The most distinctive residue of this site is a lysine exposed near the C-terminal end of the target, one helical turn beyond a glutamate. A binder that settles here has to answer two opposite charges set close together, with small and greasy residues between and around them. The target is the helix-hairpin-helix domain-containing protein from *Ferrimonas lipolytica*, possibly one domain of it, and the binder is an antibody Fv. Structures and rankings alike are computed: each design is placed by how well its modelled interface is predicted to hold, and no affinity has been measured.

Target sequence: MSADKGTTTAAVKAPVSATSKAQSSKNRVNINSASATQLANGLTGIGAKKAQAIVEFRSTHGKFKNINELSKVKGIGAELIAKNIERIAL

Starting binder, heavy chain (HC) and light chain (LC): VH: EVQLVESGGGLVQPGGSLRLSCAASGFTSSDYWGHWVRQAPGKGLEWVASILVDVSRTSYADSVKGRFTISADTSKNTAYLQMNSLRAEDTAVYYCARRELSYDDDSKLPMYWGQGTLVTVSS VL: DIQMTQSPSSLSASVGDRVTITCRASQSISSRFAWYQQKPGKAPKLLIYSATTLQSGVPSRFSGSRSGTDFTLTISSLQPEDFATYYCQQFNVILLIMTFGQGTKVEIK

The two are predicted to dock like this:
């Protein structure tokens, strides 16, 4: 399935982990402030290359406003987001 | 050669319970989406429940919420559907289905289906 | 709210005809799409996944296409074994919601 990946912009707007941030922030990785190493260690299926792509994306495009904007990062699609939804903080 | 085999169907009275099993073999990944889909006699396909197995995230059709529970035991490579408070309208063939999770952006992975197991809810 | 509208609900066709079945999704963000064939007493058989990818072992007369949220299954030259019911299916991988079209029965005539 390439349709969701091919469009890649702000397509997913699920109300996700931001609403529960205060309850479990110690167990989650902040995608706006974590280092590439912290991202790779804290997120499943996101290794060094994908973690670096997250850091590069936010440095050139600004902070992520919601979890769905991760799909704009090369190599990160809806299935990886689905797997990590409860591990992500903003 | 991949295979899904459902079991646990049968005749049950309204208000009763059944547990369906979906035994899998031949798959190479433990990261997957598990599904239950049912088909009442003469009717179309109806989604029942899904699980993203590794993280145990689940979802249910409105018609079964609060009565059915999907789960998986990765050590047995088996998914389950616990059905409680059964009603006549739950009578159907129940199919399990499974699709491996893609870590790549390219989601060209097929969904596999079992043969179905019949559940009949009747007094 | 994810809905699939499949049309037609039935059609009659002759061997050799080109058959087109359509499905319209209410939205397709984060979704995966498939087409299935089902014969009486059998489990659904996957024909097309990822909207356009032909499943292994499925004849090349079957094809899938997509334009936005409109999905089409085409059988280029109908064969006797193709008389069956066909379903479209969408699965939203973020919300974990699966939806089927109501089905299209393809009959001989």
């Amino acid at each position: 399935m390439s349709a969701d990946k091919g469009t890649t912009t702000a397509a997913v707007k699920a109300p996700v982990s931001a609403t529960s941030k205060a309850q479990s922030s110690k167990n989650r990785v902040n995608i706006n402030s974590a280092s590439a190493t912290q991202l790779a260690n804290g997120l499943t299926g996101i290794g060094a290359k994908k973690a670096q792509a997250i850091v590069e994306f936010r440095s050139t495009h600004g902070k992520f406003k919601n979890i769905n904007e991760l799909s704009k990062v090369k190599g990160i699609g809806a299935e990886l987001i689905a797997k990590n939804i409860e591990r992500i903080a903003l | 050669e991949v295979q899904l085999v459902e079991s646990g169907g049968g005749l049950v009275q309204p208000g009763g319970s059944l547990r369906l099993s979906c035994a899998a073999s031949g798959f190479t990944s433990s990261d997957y989406w598990g599904h239950w889909v049912r088909q009442a006699p003469g009717k179309g396909l109806e989604w029942v429940a899904s699980i993203l197995v590794d993280v145990s995230r689940t979802s249910y059709a409105d018609s079964v919420k609060g009565r059915f529970t999907i789960s998986a035991d990765t050590s047995k490579n088996t998914a389950y559907l616990q059905m409680n408070s059964l009603r006549a309208e739950d009578t159907a063939v129940y199919y399990c289905a499974r699709r491996e999770l893609s870590y790549d952006d390219d989601s060209k992975l097929p969904m596999y289906w079992g043969q179905g197991t019949l559940v009949t809810v009747s007094s | 709210d994810i809905q699939m509208t499949q049309s037609p609900s039935s059609l009659s066709a002759s061997v050799g005809d080109r058959v087109t079945i359509t499905c319209r999704a209410s939205q397709s963000i984060s979704s995966r799409f498939a087409w299935y064939q089902q014969k009486p007493g059998k489990a659904p058989k996957l024909l097309i996944y990822s909207a356009t990818t032909l499943q292994s072992g499925v004849p090349s007369r079957f094809s899938g296409s997509r334009s936005g949220t409109d999905f089409t299954l085409t059988i280029s030259s109908l064969q006797p074994e193709d008389f069956a019911t066909y379903y479209c299916q969408q699965f939203n991988v973020i919300l974990l919601i699966m939806t089927f079209g109501q089905g299209t029965k393809v009959e001989i005539k």

Numbering runs sequentially along each chain. The lysine is K83 and the glutamate is E79, both on a helix that also presents A78, L80, A82, I85 and E86 to the binder. The loop glycines G45, G75 and G77 lie nearby, as do K50 and N68 on other helices.

In the starting model, K83 is held by two acids, HC D31 in CDR-H1 and HC D54 in CDR-H2, each through a salt bridge. E79 is held by two arginines, HC R99 in CDR-H3 and LC R32 in CDR-L1. HC S102 adds a hydrogen bond from its backbone to E79. HC Y103 rests on G45 and L80, reaches K83 with a hydrogen bond, and makes another to K50 through its backbone. HC W33 lies against E79, HC L52 against A82 and K83, and HC L101 against K83. HC R57 covers I85 and hydrogen-bonds to the backbone of A82. From CDR-L3, LC V93 and LC I94 cover the apolar face around A78, A82 and I81. This design is the first baseline.

Trial 1 combines LC S30N in CDR-L1 with LC Q55D in CDR-L2. The pair ranks higher than the baseline and replaces it. In the old model S30 only grazes A78, whereas N30 lies firmly against it. Position 55 has no steady contact with the target before or after. HC L52 gives up its packing on K83, a small cost elsewhere. The likely gain is at position 30, where a larger side chain covers more of A78, although the two substitutions are not tested apart.

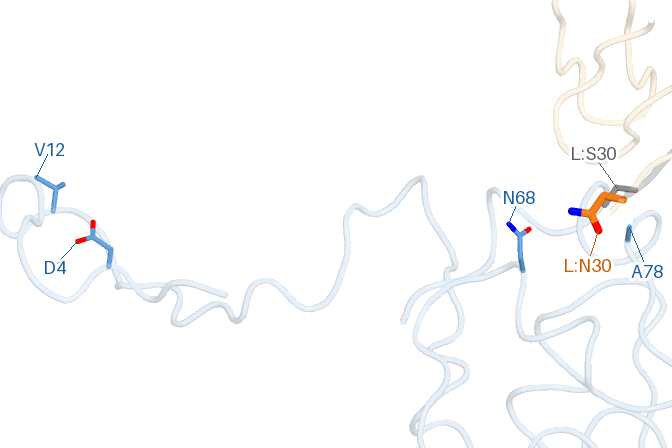
LC S30N, with the old side chain in gray, the new one in orange, and target residues D4, V12, N68 and A78 in blue. Throughout, dashed lines are the polar contacts of just the one model drawn; the text counts only contacts that most of the models share.

Trial 2 brings together HC R99L in CDR-H3 and LC R32D in CDR-L1. It ranks far lower, so the baseline stands. Both arginines form salt bridges with E79 in the starting model, and LC R32 also packs against it. The variant yields no trustworthy placement on the target, so its new contacts cannot be read. Charge offers a plausible reason: leucine cannot pair with E79, and aspartate carries the same negative sign. The trial does not show which loss matters more.

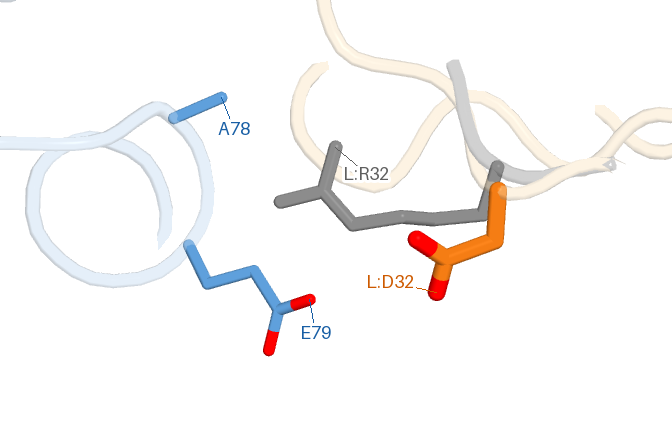
LC R32D, with the variant laid onto the earlier design's pose, beside target residues A78 and E79.

Trial 3 tests HC D105L in CDR-H3 alongside LC V93H in CDR-L3. This, too, ranks far lower, and the baseline is kept. Before the change, D105 makes only slight contact with G77 and A78, while V93 packs on A78 and E79. Again the model cannot place the variant with confidence. Histidine is more polar than valine and may suit the apolar surface at A78 less well, but D105L could equally be to blame.

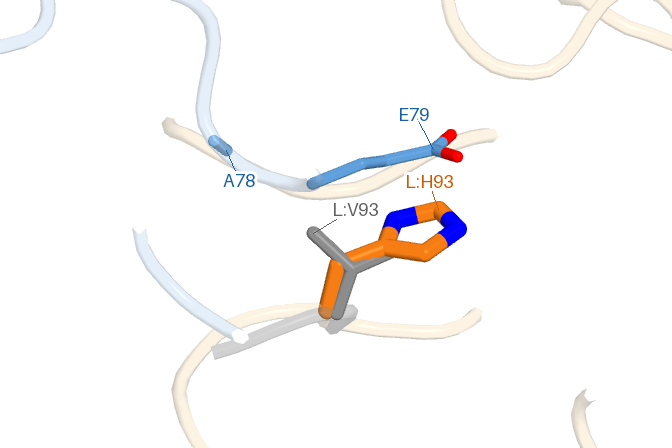
LC V93H, with the variant laid onto the earlier design's pose, beside target residues A78 and E79.

Trial 4 pairs HC L101F with HC S107G, both in CDR-H3. The result ranks higher and becomes the new baseline. L101 packs on K83 alone; F101 spreads over E79, L80 and K83. At position 107, serine has no steady contact and glycine just touches E79. The binder also shifts on the target. HC W33 gains a hydrogen bond to E79, HC L52 trades A82 for K83, and LC V93 reaches A82, while LC N30 leaves A78 and LC R32 no longer packs on E79. The broad aromatic side chain of F101 probably helps by covering more of the helix, though S107G may contribute.

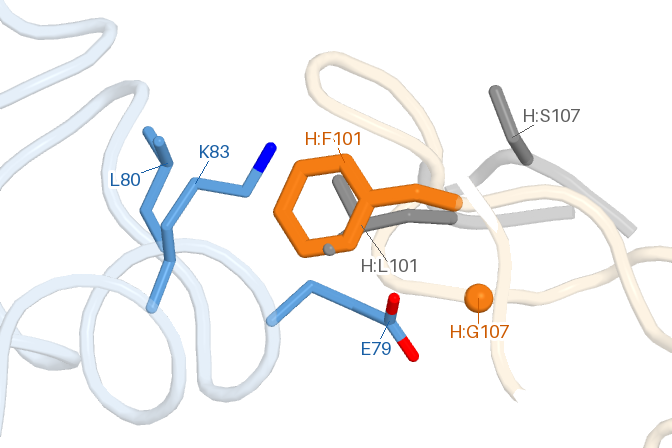
HC L101F and HC S107G, with the old binder laid onto the new pose, beside target residues E79, L80 and K83.

Trial 5 introduces two large aromatics, HC G107F in CDR-H3 and LC L96W in CDR-L3. The variant ranks far lower, leaving the baseline in place. F107 loses even the light touch that G107 has on E79. W96 merely brushes A82, where L96 has no steady contact. As the pose shifts, HC D105 settles on G77 but LC V93 loses A82. The added bulk seems to disturb the fit without earning a firm contact, and the share of each aromatic is unknown.

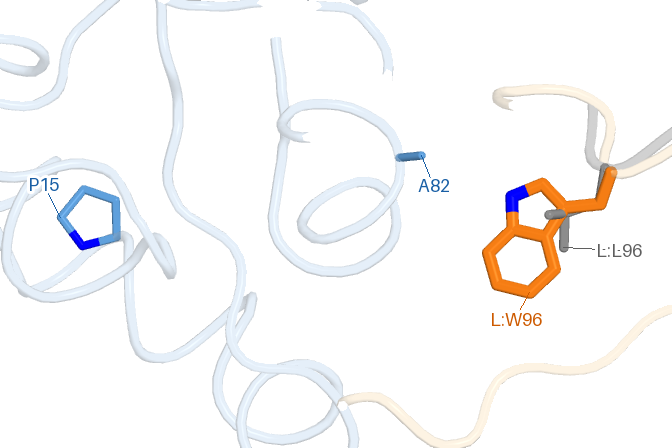
LC L96W, shown with target residues P15 and A82.

Trial 6 changes HC D31N in CDR-H1 and HC G107S in CDR-H3. It ranks lower, and the baseline does not move. D31 forms a salt bridge with K83; N31 keeps only a hydrogen bond to it. S107 has no steady contact, and in the shifted pose LC V93 no longer packs on A82. Asparagine is neutral, so a weaker hold on the lysine is a reasonable inference, with the caveat that position 107 changes as well.

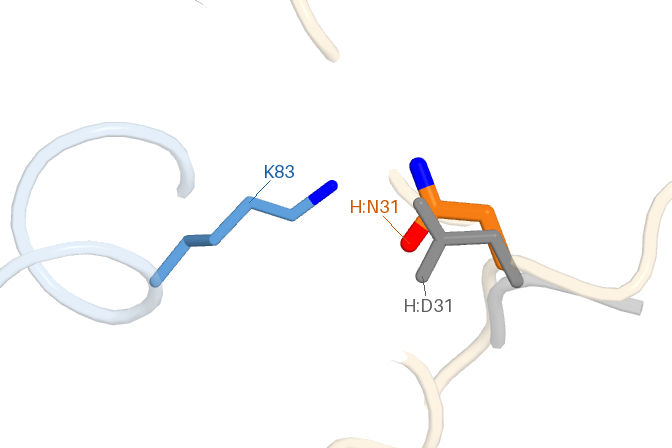
HC D31N, shown with target residue K83.

Trial 7 joins HC R99S to HC Y103D, both in CDR-H3. Its rank is far lower than that of the baseline, which is retained. R99 is salt-bridged to E79, and Y103 packs on G45 and L80 while hydrogen-bonding to K83. The variant has no reliable pose from which to read replacements for these contacts. Serine is too short and uncharged to stand in for arginine, and aspartate offers L80 little apolar surface, so either change could plausibly hurt.

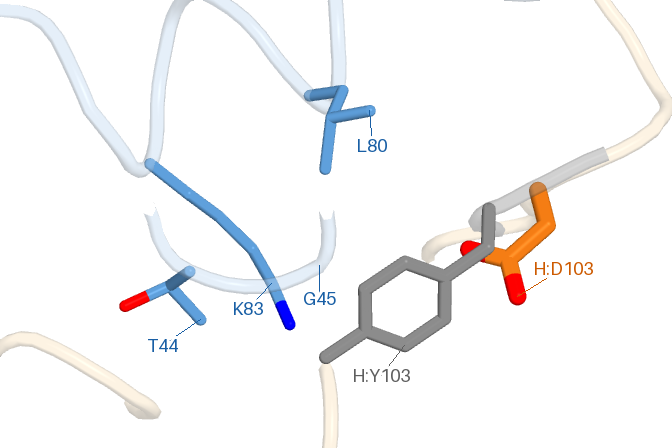
HC Y103D, shown with target residues T44, G45, L80 and K83.

Trial 8 makes HC F101G and HC G107D in CDR-H3. The design ranks far lower and is not carried forward. F101 packs on E79, L80 and K83, but G101 has no side chain to do so and only skims E79. D107 has no steady contact. The pose shifts, and there are gains: HC L52 on A82, HC R57 on E86 and HC Y103 on K83. Against these, HC W33 loses its hydrogen bond to E79, Y103 loses its hydrogen bond to K83, and HC D54 stops packing on K83. Losing the bulk at 101 is the likeliest cause, but D107 also adds a negative charge near E79.

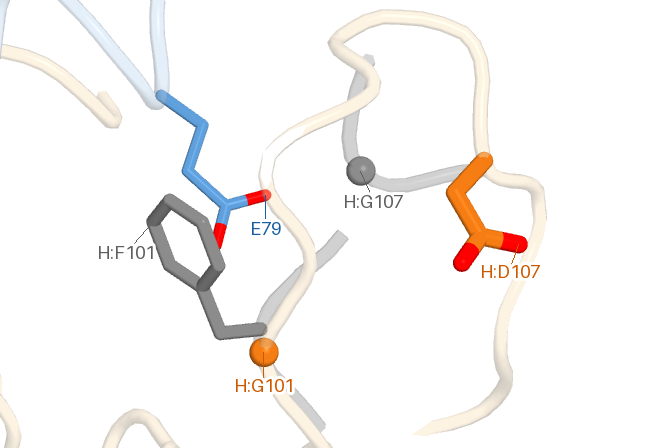
HC F101G and HC G107D, with the old binder laid onto the new pose, beside target residue E79.

Trial 9 couples HC D54N in CDR-H2 with HC R99L in CDR-H3. Here the rank is lower, and the baseline holds. D54 packs on K83 and forms a salt bridge with it; N54 barely meets it. L99 makes no steady contact where R99 pairs with E79. In the shifted pose LC N30 hydrogen-bonds to N68 and packs on A78, and HC L52 moves from K83 to A82, while HC W33 loses its hydrogen bond to E79 and its packing on A82. One charge pair disappears at each end of the site, which probably outweighs the gains.

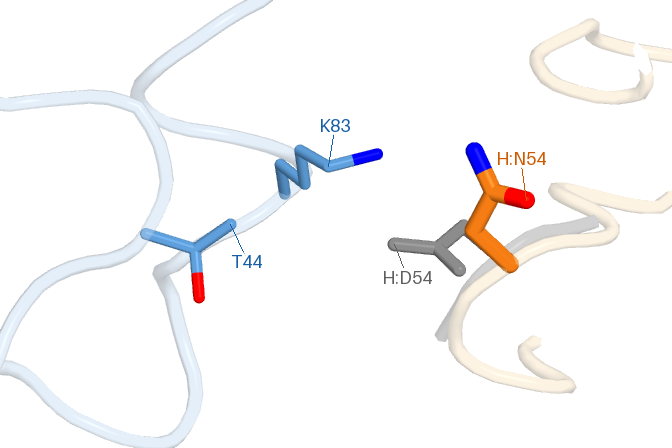
HC D54N, shown with target residues T44 and K83.

Trial 10 combines HC V55I in CDR-H2 with HC Y103M in CDR-H3. It ranks about level with the baseline, which therefore stays. V55 packs on K83, whereas I55 makes scattered, light contact with A82, K83, I85 and E86. M103 gives up G45 and the hydrogen bond to K83 but packs on E79 and L80. With the shift, LC N30 again gains N68 and A78, and HC L52 exchanges K83 for A82. HC D54 loses its packing on K83, and HC R57 loses its hydrogen bond to the backbone of A82. An apolar side chain at 103 may be a fair substitute for tyrosine over L80, though V55I clouds the comparison.

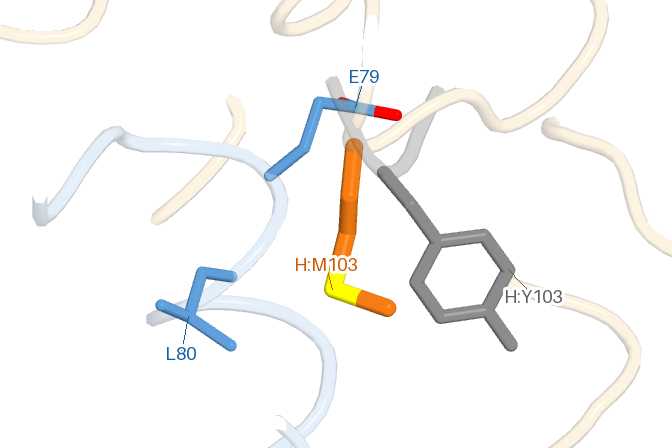
HC Y103M, with the old binder laid onto the new pose, beside target residues E79 and L80.

Trial 11 sets HC T58K in CDR-H2 beside LC V93M in CDR-L3. No real change in rank follows, and the baseline is unchanged. Position 58 lacks a steady contact in either form. V93 packs on A78, E79 and A82, while M93 keeps only E79. HC L52 gains A82, and LC N30 gains both its hydrogen bond to N68 and its packing on A78. These gains may offset the narrower reach of methionine, which is at least still apolar.

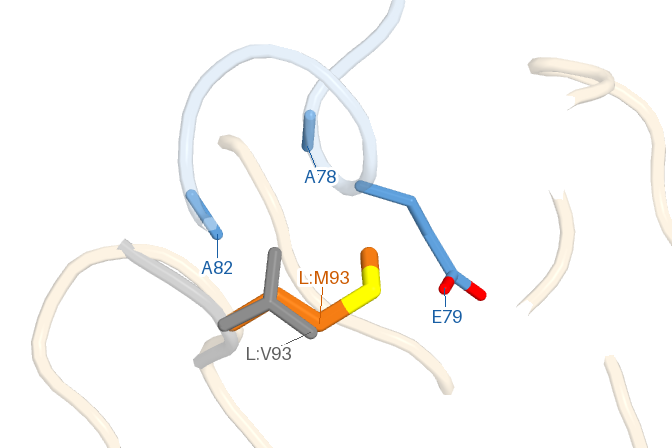
LC V93M, shown with target residues A78, E79 and A82.

Trial 12 pairs HC Y103I in CDR-H3 with LC L96N in CDR-L3. The variant ranks higher and is the new baseline. Y103 packs on G45 and L80 and hydrogen-bonds to K83; I103 packs on L80 alone. Position 96 has no steady contact as leucine or as asparagine. The pose shifts so that LC N30 hydrogen-bonds to N68 and packs on A78, while HC R57 loses its hydrogen bond to the backbone of A82. Isoleucine is a sound apolar match for L80, but its own contacts are fewer than those of tyrosine, so they do not fully explain the rise.

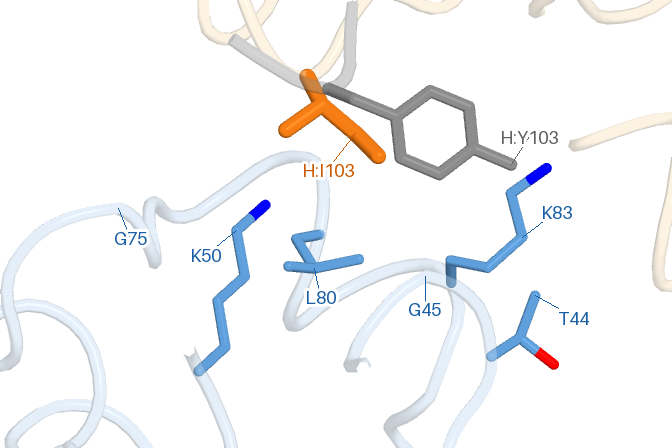
HC Y103I, shown with target residues T44, G45, K50, G75, L80 and K83.

Trial 13 carries HC D31L in CDR-H1 and HC I103P in CDR-H3. It ranks far lower, and the baseline remains. D31 is salt-bridged to K83, and I103 packs on L80. No dependable pose emerges for the variant. Leucine has no charge to offer the lysine, which probably costs something, but the effect of proline at 103 cannot be separated from it.

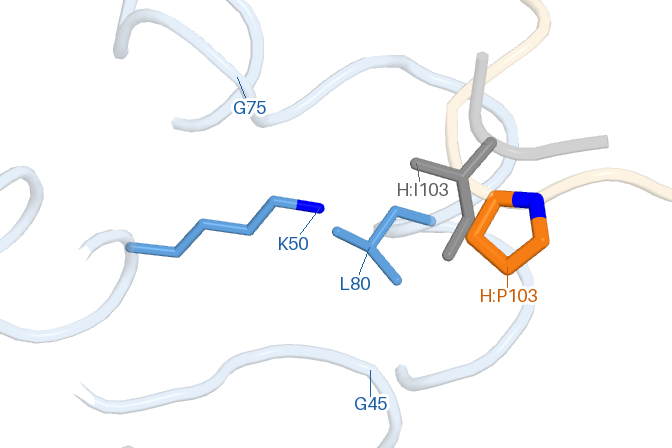
HC I103P, shown with target residues G45, K50, G75 and L80.

Trial 14 makes two conservative changes in CDR-H2, HC D54E and HC R57K. The outcome ranks lower, so the baseline is kept. E54 retains the salt bridge with K83 but not the packing that D54 also provides. K57 still packs on I85, as R57 does. Elsewhere, HC W33 loses its packing on E79. Charge is preserved at both positions, so the longer side chain of glutamate may simply fit less well against K83.

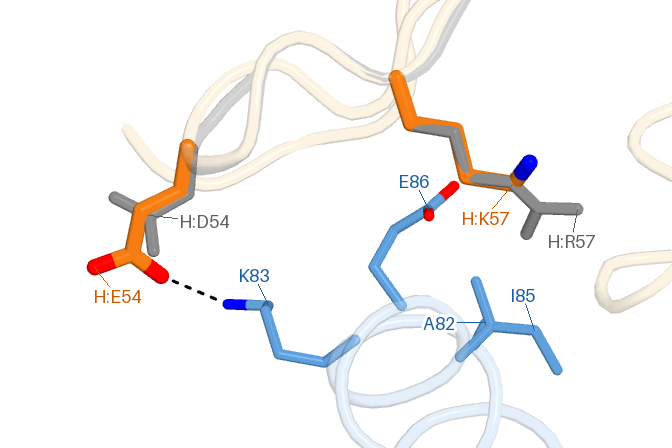
HC D54E and HC R57K, with the old binder laid onto the new pose, beside target residues A82, K83, I85 and E86.

Trial 15 repeats HC R57K and adds HC D106F in CDR-H3. This one ranks far lower and leaves the baseline as it was. K57 again packs on I85. D106 packs on G77, and its side chain hydrogen-bonds to the backbone of A78 and E79; F106 has no steady contact at all. LC V93 also swaps A82 for E79. Since R57K appears in the previous trial with a smaller fall, D106F is the likelier source of the larger one: phenylalanine's side chain cannot make those hydrogen bonds.

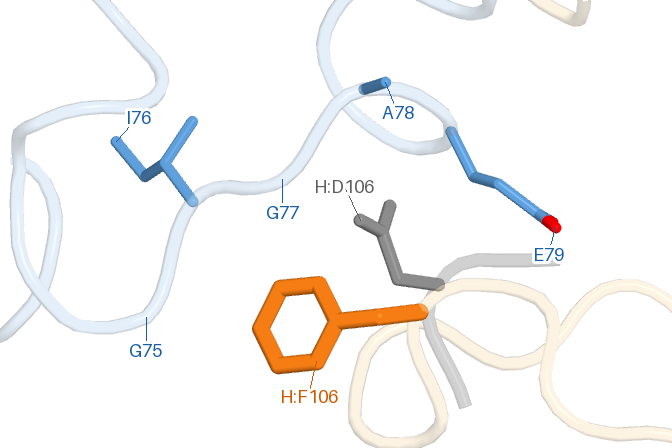
HC D106F, shown with target residues G75, I76, G77, A78 and E79.

Trial 16 alters neighbors in CDR-H3, HC E100D and HC F101M. The pair ranks lower, and the baseline stays. D100 touches E79 as lightly as E100 does, and M101 packs on E79 and K83 just as F101 does. Around them, HC L52 gains A82 and LC V93 loses it. The contacts barely account for the drop; the loss of an aromatic ring at 101 is one possible reason.

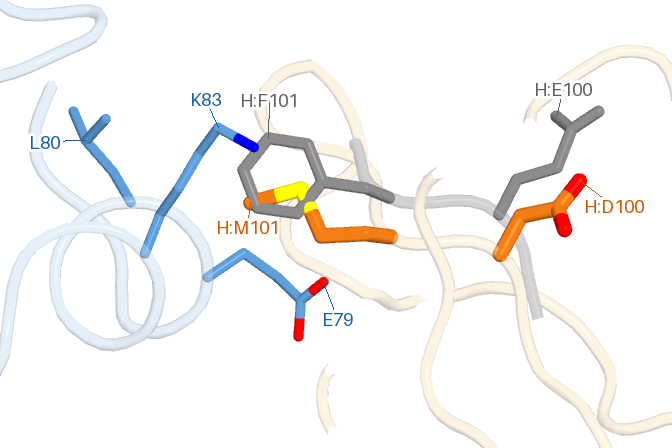
HC F101M and HC E100D, shown with target residues E79, L80 and K83.

Trial 17 places HC G107Y in CDR-H3 and LC N30P in CDR-L1. It ranks lower than the baseline, which survives. N30 hydrogen-bonds to N68 and packs on A78, but P30 has no steady contact, and neither does Y107. HC I103 leaves L80, and HC D106 loses G77 and its hydrogen bond to the backbone of A78. LC R32 gains packing on E79 and HC D105 on G77, but D105 also brings its negative charge close to E79. Proline lacks the polar side chain that asparagine offers N68, a likely part of the loss.

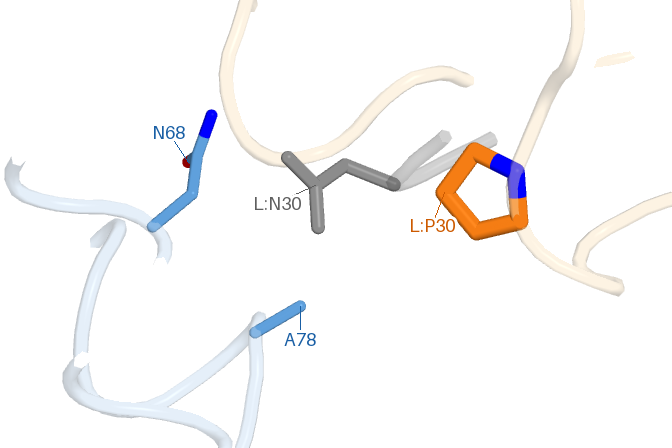
LC N30P, shown with target residues N68 and A78.

Trial 18 tests HC R57H in CDR-H2 with HC E100R in CDR-H3. The design ranks far lower and is set aside. H57 still packs on I85, while R100 loses the faint contact that E100 has with E79. LC N30 gains a hydrogen bond to S71 and HC L52 gains A82, but HC D106 no longer packs on G77, nor LC V93 on A82. These modest losses do not explain so large a fall, and neither substitution can be singled out.

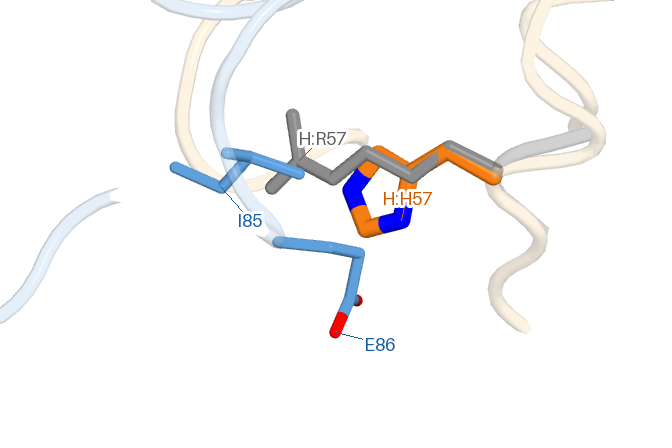
HC R57H, with the old binder laid onto the new pose, beside target residues I85 and E86.

The best design overall is therefore the one from trial 12, which ranks far higher than the start and has a confidently predicted interface. It carries HC L101F, Y103I and S107G, with LC S30N, Q55D and L96N.

Final binder: VH: EVQLVESGGGLVQPGGSLRLSCAASGFTSSDYWGHWVRQAPGKGLEWVASILVDVSRTSYADSVKGRFTISADTSKNTAYLQMNSLRAEDTAVYYCARREFSIDDDGKLPMYWGQGTLVTVSS VL: DIQMTQSPSSLSASVGDRVTITCRASQSINSRFAWYQQKPGKAPKLLIYSATTLDSGVPSRFSGSRSGTDFTLTISSLQPEDFATYYCQQFNVILNIMTFGQGTKVEIK

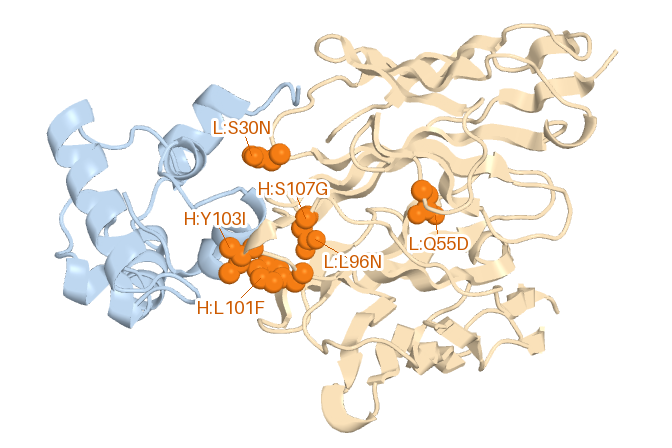
The whole final complex, with the target in pale blue, the binder in pale orange, and the side chains that differ from the start as orange spheres.

Taken together, the predictions favor a binder that answers the two charges of this site separately. K83 wants acids at HC 31 and HC 54. Neutral replacements at either position rank lower in every combination tried, and glutamate at 54 does too, so aspartate looks the better fit there. E79 wants a positive charge at HC 99, since leucine and serine both accompany losses. LC R32 may help, but its only test is tied to R99L.

Between the charges, the predictions favor a broad aromatic at HC 101, with phenylalanine ahead of leucine, methionine and glycine in the pairs tested. HC 103 wants an apolar side chain over L80: isoleucine does best, methionine holds level with tyrosine, and aspartate and proline appear in variants that fall far. HC D106 is worth keeping for its hydrogen bonds to the backbone of A78 and E79. On the light chain, asparagine at 30 suits N68 and A78, and a modest apolar residue at 93 suits the surface around A78 and A82.

What to avoid is bulk or charge at HC 107, where every replacement for glycine ranks lower and none gains a steady contact, even the small serine. HC R57 is also best left alone, although its replacements keep their packing on I85 and the reason stays unclear. Because the substitutions come in pairs, these are leanings to be tested singly, not settled rules.